Interviewer: The target is a dinitrogenase iron-molybdenum cofactor biosynthesis domain-containing protein from Bacillota.

Target sequence: MRVAIPTKNNRIDPQYSRAAEFTIYEIEIELVKKKEVVPLGKTAIADFLTEQDINAVICGNIRSSARNILRAKRIELTYGVLGEVDDVMIRYLSGERLGDIDENAYWKAGREGE

Starting nanobody binder, numbered sequentially along the chain: EVQLVESGGGLVQPGRSLTLSCAASGFTVSSFLMGWYRQAPGKQRELVAAILQEYITYADSVKGRFTISRDNAKNSIYLQMNSLRPEDTALYYCARHDFPGVRHTEVVWGQGTQVTVSS

Folding the sequences together gives this model.
């Protein structure tokens, strides 16, 4: 599972559409296998997320048009979140509800009946 | 068999310290997200602190007062609780998080150890 967080100075960038870089966590069932900060460059965010095989995004403010794009790509979305990216990641993995959740998630690891 | 056994709870005066211990068996603590939760009567269970690898998080209400740690040789986690307050009174649980995927985290709970902070 790969989770992306728009990042500025190790914190969630409050504005998804203005992010210049993403922190990407590669998570196996039990552990964070890899953490890296990846610059966006000139790529549109939605194309970047596809290229990076992102399953989930945790972010701050995100417009409905961008939320619809992520939903269409079946990327799970948790939004309206602030704070340090590592703190946010641990709370997310603990099952804590952070911010608002878009229930059209595509990532299905551990889902029953599918 | 997976088991979590908490210990170290008790009755203490405000401003004092306690150390809680959680001994794990049937799995290796360093391979999981481990946490301390607490539940006061009539309230929801809340996260106090969690540790995964080098990543640690705390509830805002305990930052600077509580410290989570892990001892891999003893297959245990600890919660050092300093500057205890009456509002820290709760049943404290050790937890192992199983996350088979996003939003499908299962939790293995211990039995809990009571902490009471009272004059």
């Amino acid at each position: 599972m790969r989770v992306a967080i728009p990042t500025k100075n190790n914190r969630i960038d409050p504005q998804y559409s203005r992010a210049a870089e993403f922190t990407i966590y590669e998570i196996e069932i039990e552990l964070v296998k890899k953490k890296e900060v990846v610059p966006l460059g000139k790529t549109a965010i939605a194309d970047f997320l596809t290229e990076q095989d992102i399953n989930a995004v945790i972010c701050g403010n995100i417009r409905s048009s961008a939320r619809n794009i992520l939903r269409a790509k079946r990327i799970e979305l948790t939004y309206g979140v602030l704070g340090e990216v590592d703190d946010v990641m641990i709370r997310y993995l603990s099952g804590e509800r952070l911010g608002d959740i878009d229930e059209n998630a595509y990532w299905k690891a551990g889902r029953e009946g599918e | 068999e997976v088991q979590l056994v908490e210990s170290g709870g008790g009755l203490v005066q405000p401003g004092r310290s306690l150390t809680l211990s959680c001994a794990a068996s049937g799995f290796t603590v360093s391979s999981f997200l481990m946490g301390w939760y607490r539940q006061a009567p009539g309230k929801q269970r809340e996260l106090v602190a969690a540790i995964l690898q080098e990543y640690i998080t705390y509830a805002d209400s305990v930052k600077g007062r509580f410290t989570i740690s892990r001892d891999n040789a003893k297959n245990s986690i600890y919660l050092q609780m300093n500057s205890l307050r009456p509002e820290d009174t709760a049943l404290y649980y050790c937890a192992r998080h199983d996350f088979p995927g996003v939003r499908h985290t299962e939790v293995v709970w211990g039995q809990g150890t009571q902490v009471t902070v009272s004059s």

Designer: All structures and effects on binding here are computed predictions, not measurements.

Interviewer: What happens to affinity when L33Y+Y55L is introduced into the binder?

Designer: The binder's Leu33, in CDR1, rests against target Leu93 and Ser94, and its Tyr55, in CDR2, against target Val32, Asp86 and Ile90. Predicted affinity falls sharply, and no reliable pose emerges. Crowding at 33 or lost aromatic packing at 55 could be responsible.

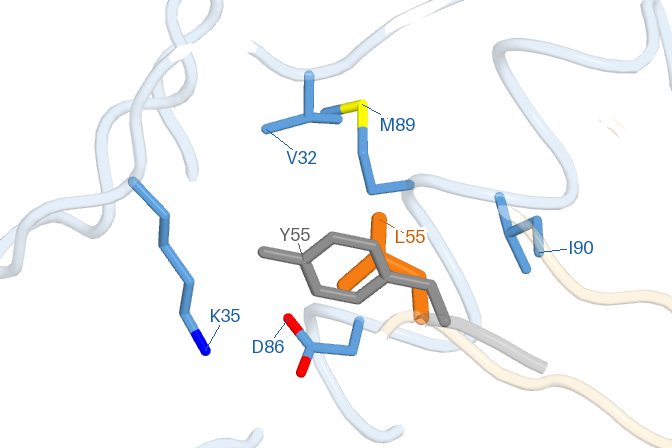
Y55L is shown with the old side chain gray, the new one orange, and target residues including Val32, Asp86 and Ile90 blue. Each close-up shows one of several predicted models, with close polar atoms joined by dashes; the text follows the consensus of the predictions, so the two can differ.

Interviewer: Good or bad for binding: Y55I+F99Q?

Designer: This replaces the binder's Tyr55 again, along with its CDR3 residue Phe99, which contacts target Ile27, Ile29, Glu30 and Leu93. The prediction is very bad. The variant cannot be placed with confidence, plausibly because two rings covering largely hydrophobic surface are gone.

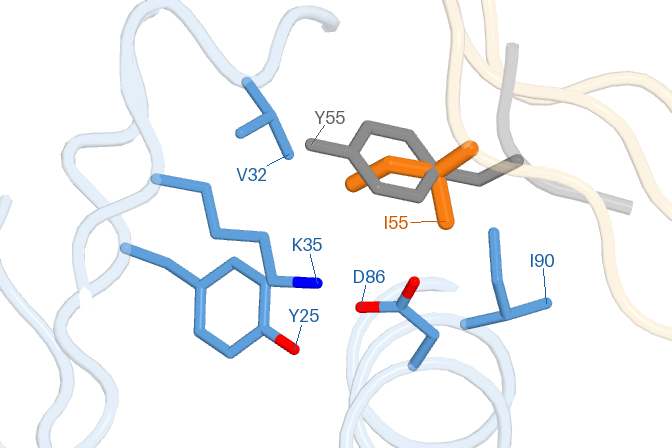
Y55I is shown with target Val32, Lys35, Asp86 and Ile90.

Interviewer: Say what Y55D+F99L+R103V does to the interaction.

Designer: Besides those two rings, the binder gives up Arg103, which forms a salt bridge with target Glu76 and a hydrogen bond to target Thr78. The modelled interaction loosens greatly, leaving no dependable pose. Aspartate near target Asp86 may add repulsion to the lost packing.

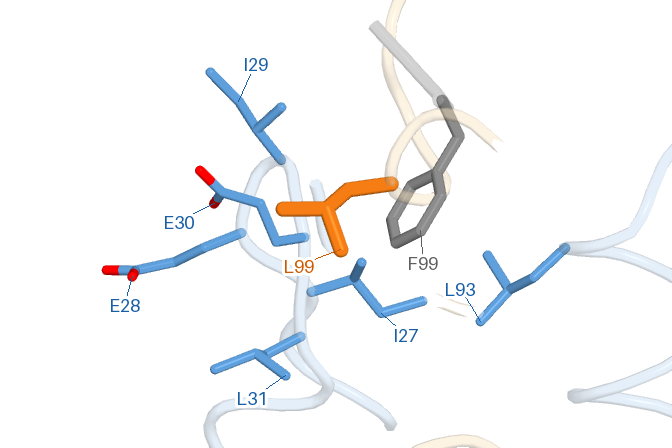
F99L, laid onto the parent's pose, is shown with target Ile27, Ile29, Glu30 and Leu93.

Interviewer: How does affinity respond to L52I+Q53N?

Designer: Binder Leu52 sits against target Ile90, while binder Gln53 hydrogen-bonds to the backbone of target Val32. Predicted affinity falls. Asparagine keeps that bond, but isoleucine leaves Ile90 for target Glu30 and Leu31, making position 52 the likelier cause.

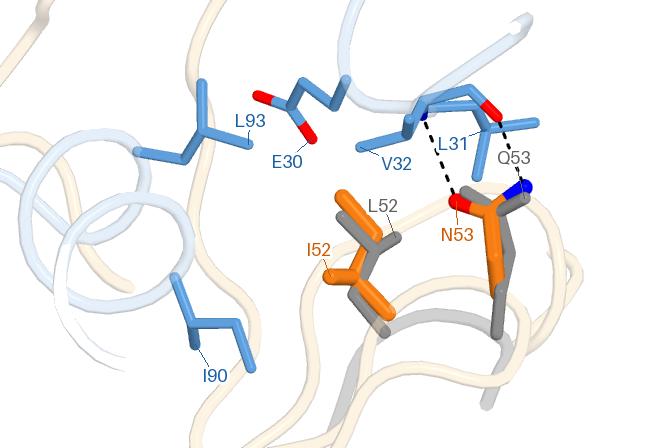
L52I+Q53N is shown with target Glu30, Leu31, Val32 and Ile90.

Interviewer: Is A50F+T57K good or bad for binding?

Designer: Binder Ala50 grazes target Ile90, and binder Thr57 touches that same residue while hydrogen-bonding to target Asp87. It is predicted to be very bad, with no trustworthy pose. Phenylalanine may not fit against this target helix, though I cannot separate that from the loss of threonine.

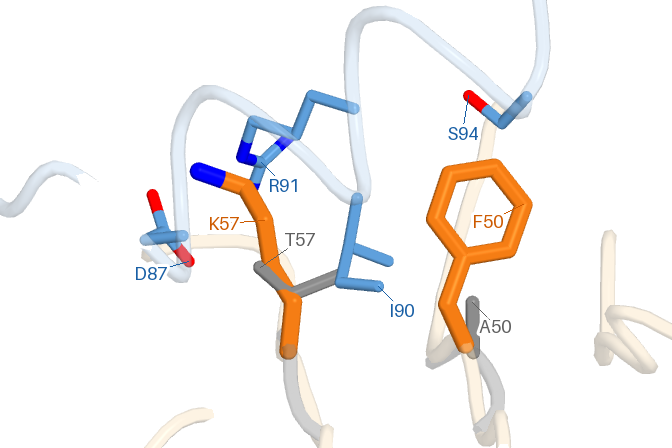
A50F+T57K, laid onto the parent's pose, is shown with target Asp87, Ile90 and Arg91.

Interviewer: What does D98S+G101F do to the interaction?

Designer: Binder Asp98 has no stable contact, and binder Gly101 only brushes target Trp107. The computed interaction tightens, so this variant becomes the parent. Its Ser98 lightly touches target Glu30, its Phe101 finds no lasting partner, and its Thr105 gains contact with target Gly95. Removing a negative charge near Glu30 may be what helps.

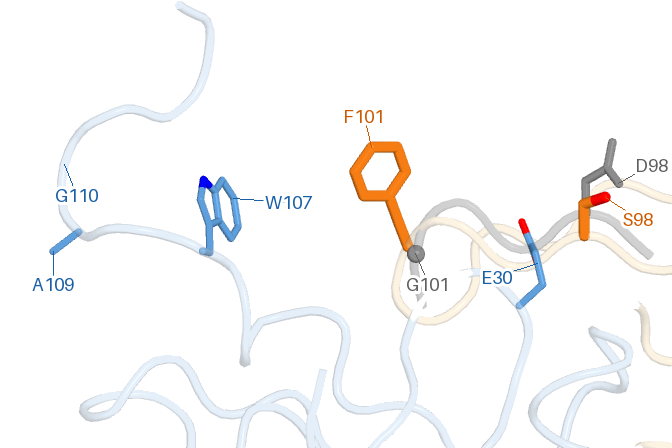
D98S+G101F is shown with target Glu30 and Trp107.

Interviewer: What happens to affinity with S31D+T57Y+S98K?

Designer: The binder's Ser31 and Ser98 both skim target Glu30, and its Thr57 holds the hydrogen bond to target Asp87. Predicted affinity rises, and all three replacements carry forward. Binder Tyr57 gives up that bond but spreads over target Asp87, Ile90 and Arg91. Binder Lys98 lies against Glu30, while binder Asp31 stays peripheral. Broader helix coverage and complementary charge probably contribute.

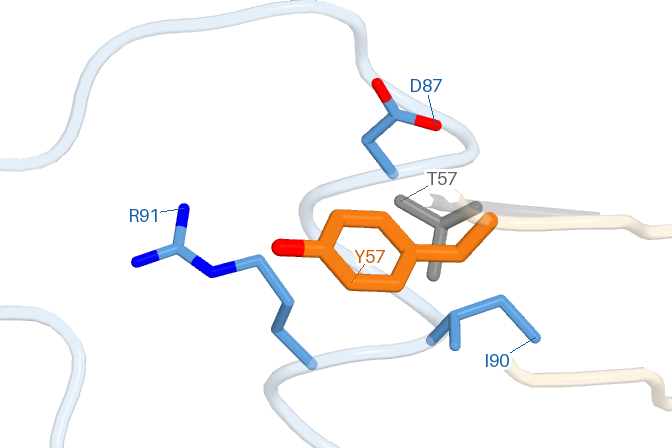
T57Y is shown with target Asp87, Ile90 and Arg91.

Interviewer: Good or bad for binding: K98S+F99L?

Designer: The parent's Lys98 and Phe99 both contact target Glu30, the latter with a backbone hydrogen bond, and Phe99 also meets target Leu93. Bad, by prediction. Both new residues make only glancing contacts, and the binder's Val102 and Arg103 lose their packing against target Glu76 and Ile101, respectively. The smaller side chains seem to seat CDR3 less firmly.

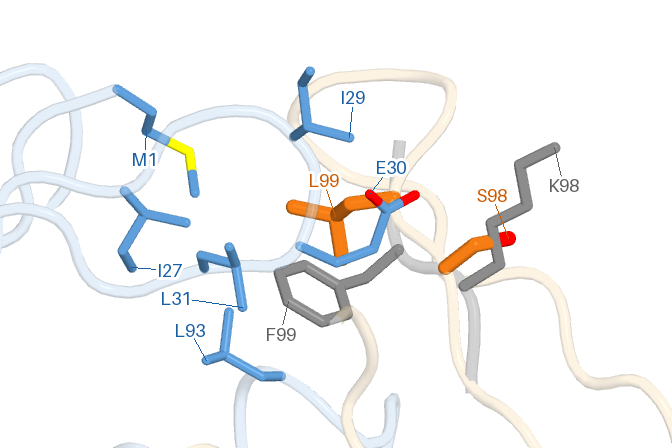
K98S+F99L is shown with target Met1, Ile29, Glu30 and Leu93.

Interviewer: Say what Y57T+K98D+F101G does to the interaction.

Designer: In the parent, Tyr57 covers the target helix, Lys98 meets target Glu30, and Phe101 has no regular partner. The predicted interaction loosens greatly. Threonine no longer reaches target Arg91, and aspartate puts a negative charge beside Glu30. Those costs apparently outweigh new hydrogen bonds from binder Tyr58 and His97.

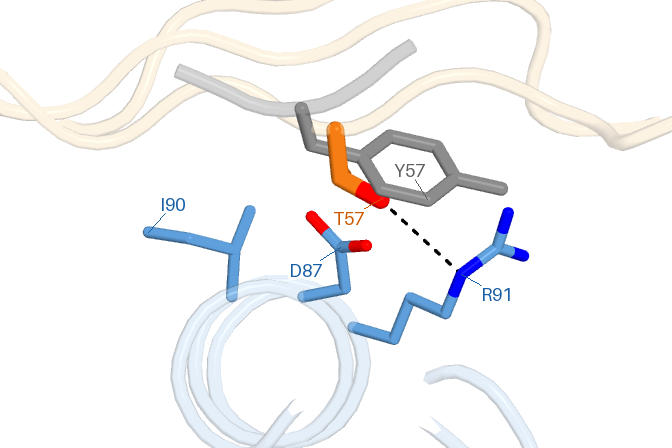
Y57T is shown with target Asp87, Ile90 and Arg91.

Interviewer: Where does affinity go with Y57T+H97Y?

Designer: Binder Tyr57 spans target Asp87, Ile90 and Arg91, and binder His97 leans on target Ser94. Computed affinity falls steeply. Threonine regains its hydrogen bond to Asp87 but loses Arg91. The new Tyr97 still meets Ser94, yet the binder's Val102, Arg103 and Thr105 all shed contacts. The larger ring may displace CDR3, compounding the reduced helix coverage.

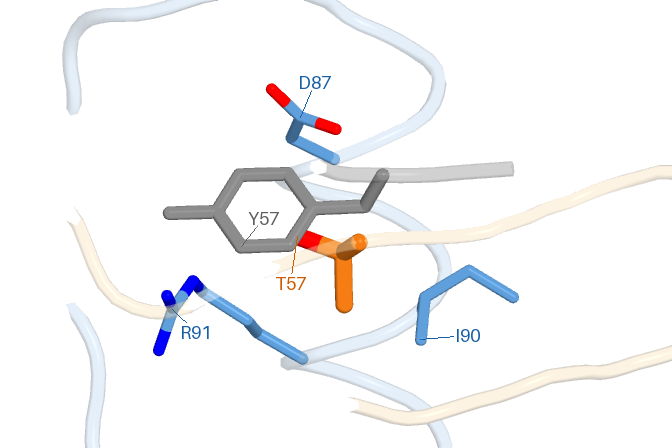
Y57T is drawn beside target Asp87, Ile90 and Arg91.

Interviewer: Is P100R+F101G good or bad for binding?

Designer: Binder Pro100 just reaches target Glu30, and binder Phe101 makes no consistent contact. The prediction is good, and this becomes the parent. Neither new residue engages the target steadily, so the contacts do not explain the gain. Altered loop flexibility is one possibility.

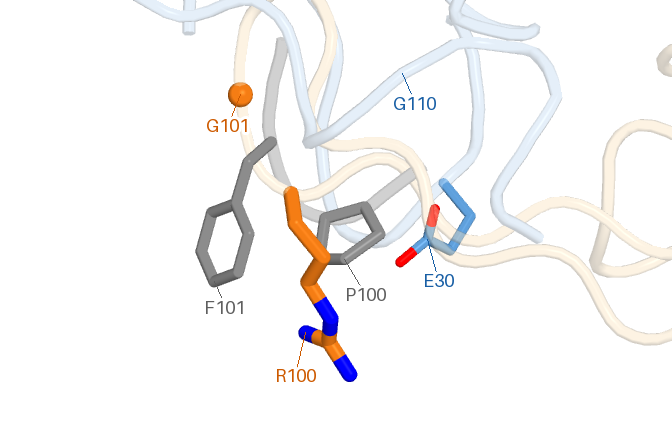
P100R+F101G is shown with target Glu30 and Gly110.

Interviewer: What does F32M+L52R do to the interaction?

Designer: Binder Phe32 lies against target Glu30, and binder Leu52 against target Ile90. The modelled interaction becomes much looser. Methionine hardly reaches Glu30, while arginine leaves Ile90 for target Leu31 and a hydrogen bond to the Glu30 backbone. That bond seems a poor exchange for the lost packing.

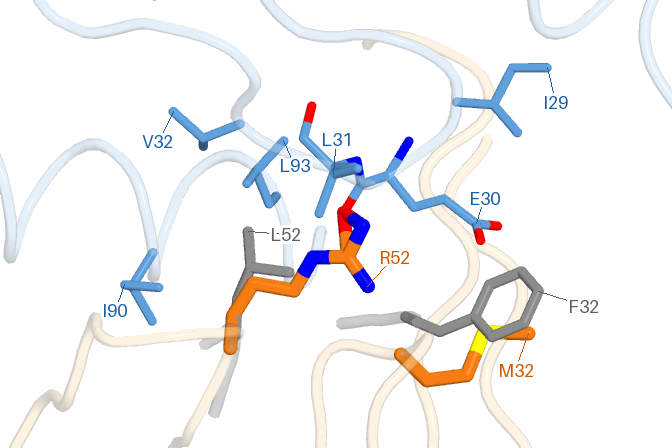
F32M+L52R is shown with target Glu30, Leu31 and Ile90.

Interviewer: What happens to affinity with S30T+Y57W?

Designer: Binder Ser30 grazes target Leu31, and binder Tyr57 lies across target Asp87, Ile90 and Arg91. Predicted affinity falls. Both replacements keep the same partners, so the contacts offer no explanation. Tryptophan may fit the helix less well, but it is not tried alone.

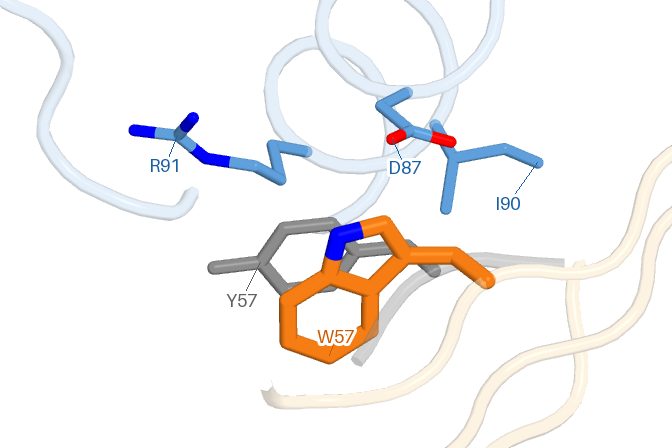
Y57W is shown with target Asp87, Ile90 and Arg91.

Interviewer: Good or bad for binding: H104A+V107Q?

Designer: Neither His104 nor Val107 of the binder touches the target consistently. Very bad, according to the prediction. The new glutamine hydrogen-bonds to the backbone of target Ser94, and the pose shifts. One or both original residues may support the shape of CDR3, which can matter without any direct contact.

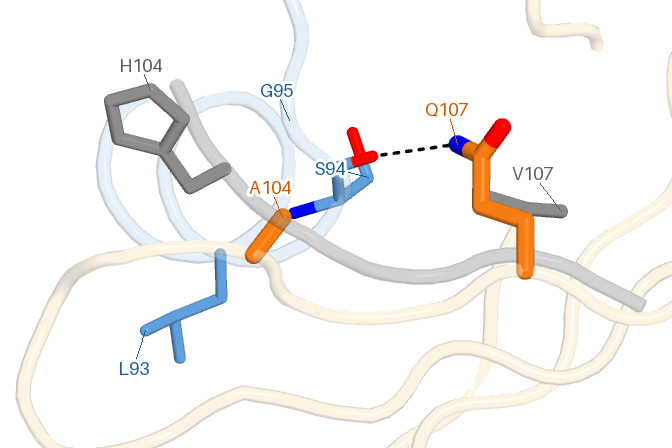
H104A+V107Q is shown with target Leu93, Ser94 and Gly95, with the parent laid onto the variant's pose.

Interviewer: Say what K98Y+V102K+H104I does to the interaction.

Designer: Binder Lys98 meets target Glu30, binder Val102 sits against target Glu76 and Tyr92, and binder His104 has no steady partner. The interaction is expected to loosen. Tyrosine contacts target Ile29 and Glu30, but the new lysine loses Tyr92 and only brushes Glu76. Binder Arg103 regains its salt bridge to Glu76, apparently too little to offset losing the charge at 98, the packing at 102 or the histidine.

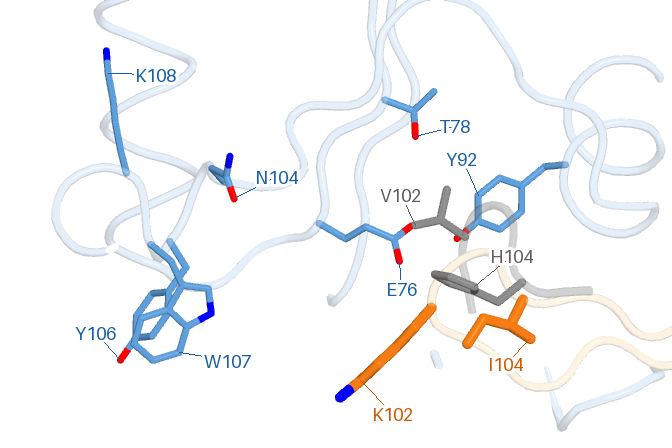
V102K+H104I is shown with target Glu76, Thr78, Tyr92 and Trp107.

Interviewer: How does affinity respond to D31K+L33I?

Designer: Binder Asp31 skims target Glu30 and Leu31, while binder Leu33 nestles against target Ile90, Leu93 and Ser94. Predicted affinity falls. Lysine stays peripheral, and isoleucine keeps only Leu93, although binder Leu47 picks up target Glu96. Branching closer to the backbone probably suits this helix surface less well.

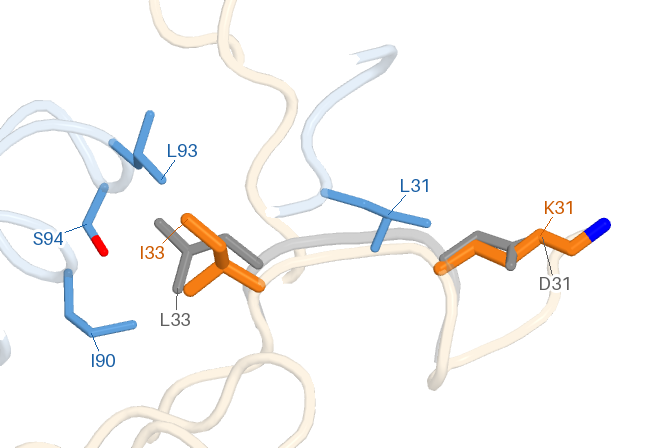
D31K+L33I is shown with target Leu31, Ile90, Leu93 and Ser94.

Interviewer: Is D31F+L52I good or bad for binding?

Designer: Binder Asp31 has those same light contacts, and binder Leu52 rests on target Ile90. The computed effect is bad. Phenylalanine only grazes the target, and isoleucine again trades Ile90 for target Leu31. Seeing this in both L52I variants suggests that leucine's shape matters as well as its hydrophobicity.

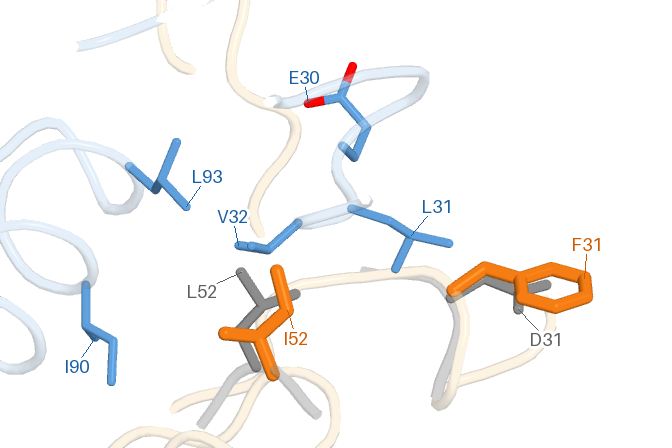
D31F+L52I is shown with target Glu30, Leu31 and Ile90.

Interviewer: What does L33R+L52F+T105I do to the interaction?

Designer: Both binder leucines contact target Ile90, and binder Thr105 hydrogen-bonds to the backbone of target Leu93 and Gly95. The predicted interaction loosens drastically, with no credible pose to inspect. A charge in a hydrophobic patch, a bulky ring and a missing hydroxyl could each contribute.

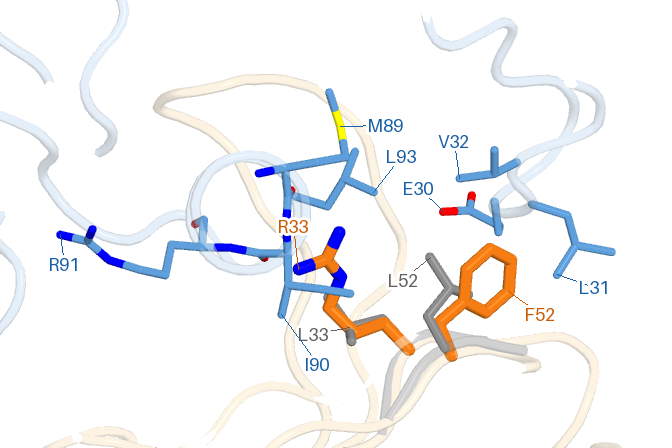
L33R+L52F, laid onto the parent's pose, is shown with target Leu31, Val32, Ile90 and Leu93.

Interviewer: Which design is best overall?

Designer: The parent carrying S31D+T57Y+D98K+P100R, with position 101 back at glycine. It is predicted to bind far better than the starting nanobody, and its interface is modelled with confidence.

Its sequence is: EVQLVESGGGLVQPGRSLTLSCAASGFTVSDFLMGWYRQAPGKQRELVAAILQEYIYYADSVKGRFTISRDNAKNSIYLQMNSLRPEDTALYYCARHKFRGVRHTEVVWGQGTQVTVSS

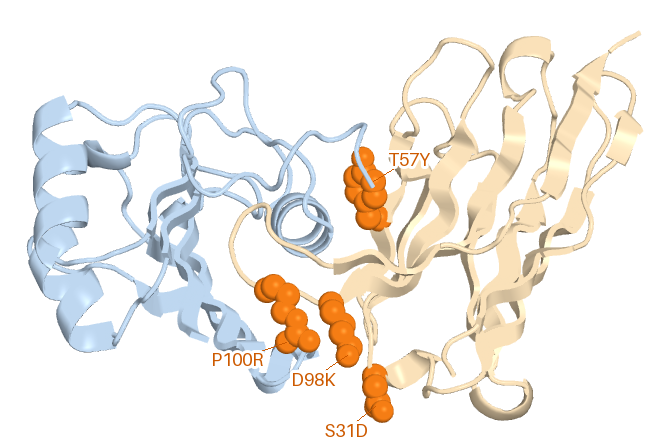
The whole final complex is shown with the target pale blue, the binder pale orange, and side chains that differ from the start as orange spheres.

Interviewer: What does this target want from a binder?

Designer: The predictions favor close packing along the target helix from Asp86 to Ser94, supplied by leucines at binder positions 33 and 52, tyrosines at 55 and 57, and histidine at 97. Around target Glu30, they favor binder Phe32 and a positive Lys98. The binder's aromatic Phe99 covers target Met1, Tyr92 and Leu93, with its compact Val102 alongside, while its polar Gln53 and Thr105 hydrogen-bond to the target backbone. The starting salt bridge from binder Arg103 appears dispensable, since the best design lacks it.

They disfavor an acid at binder position 98, losing the rings at 55, 57 or 99, and isoleucine, arginine or aromatics in place of the two leucines. Binder His104 and Val107 also deserve caution, despite making no steady contact. Every variant combines replacements, so each preference for a single position remains an inference.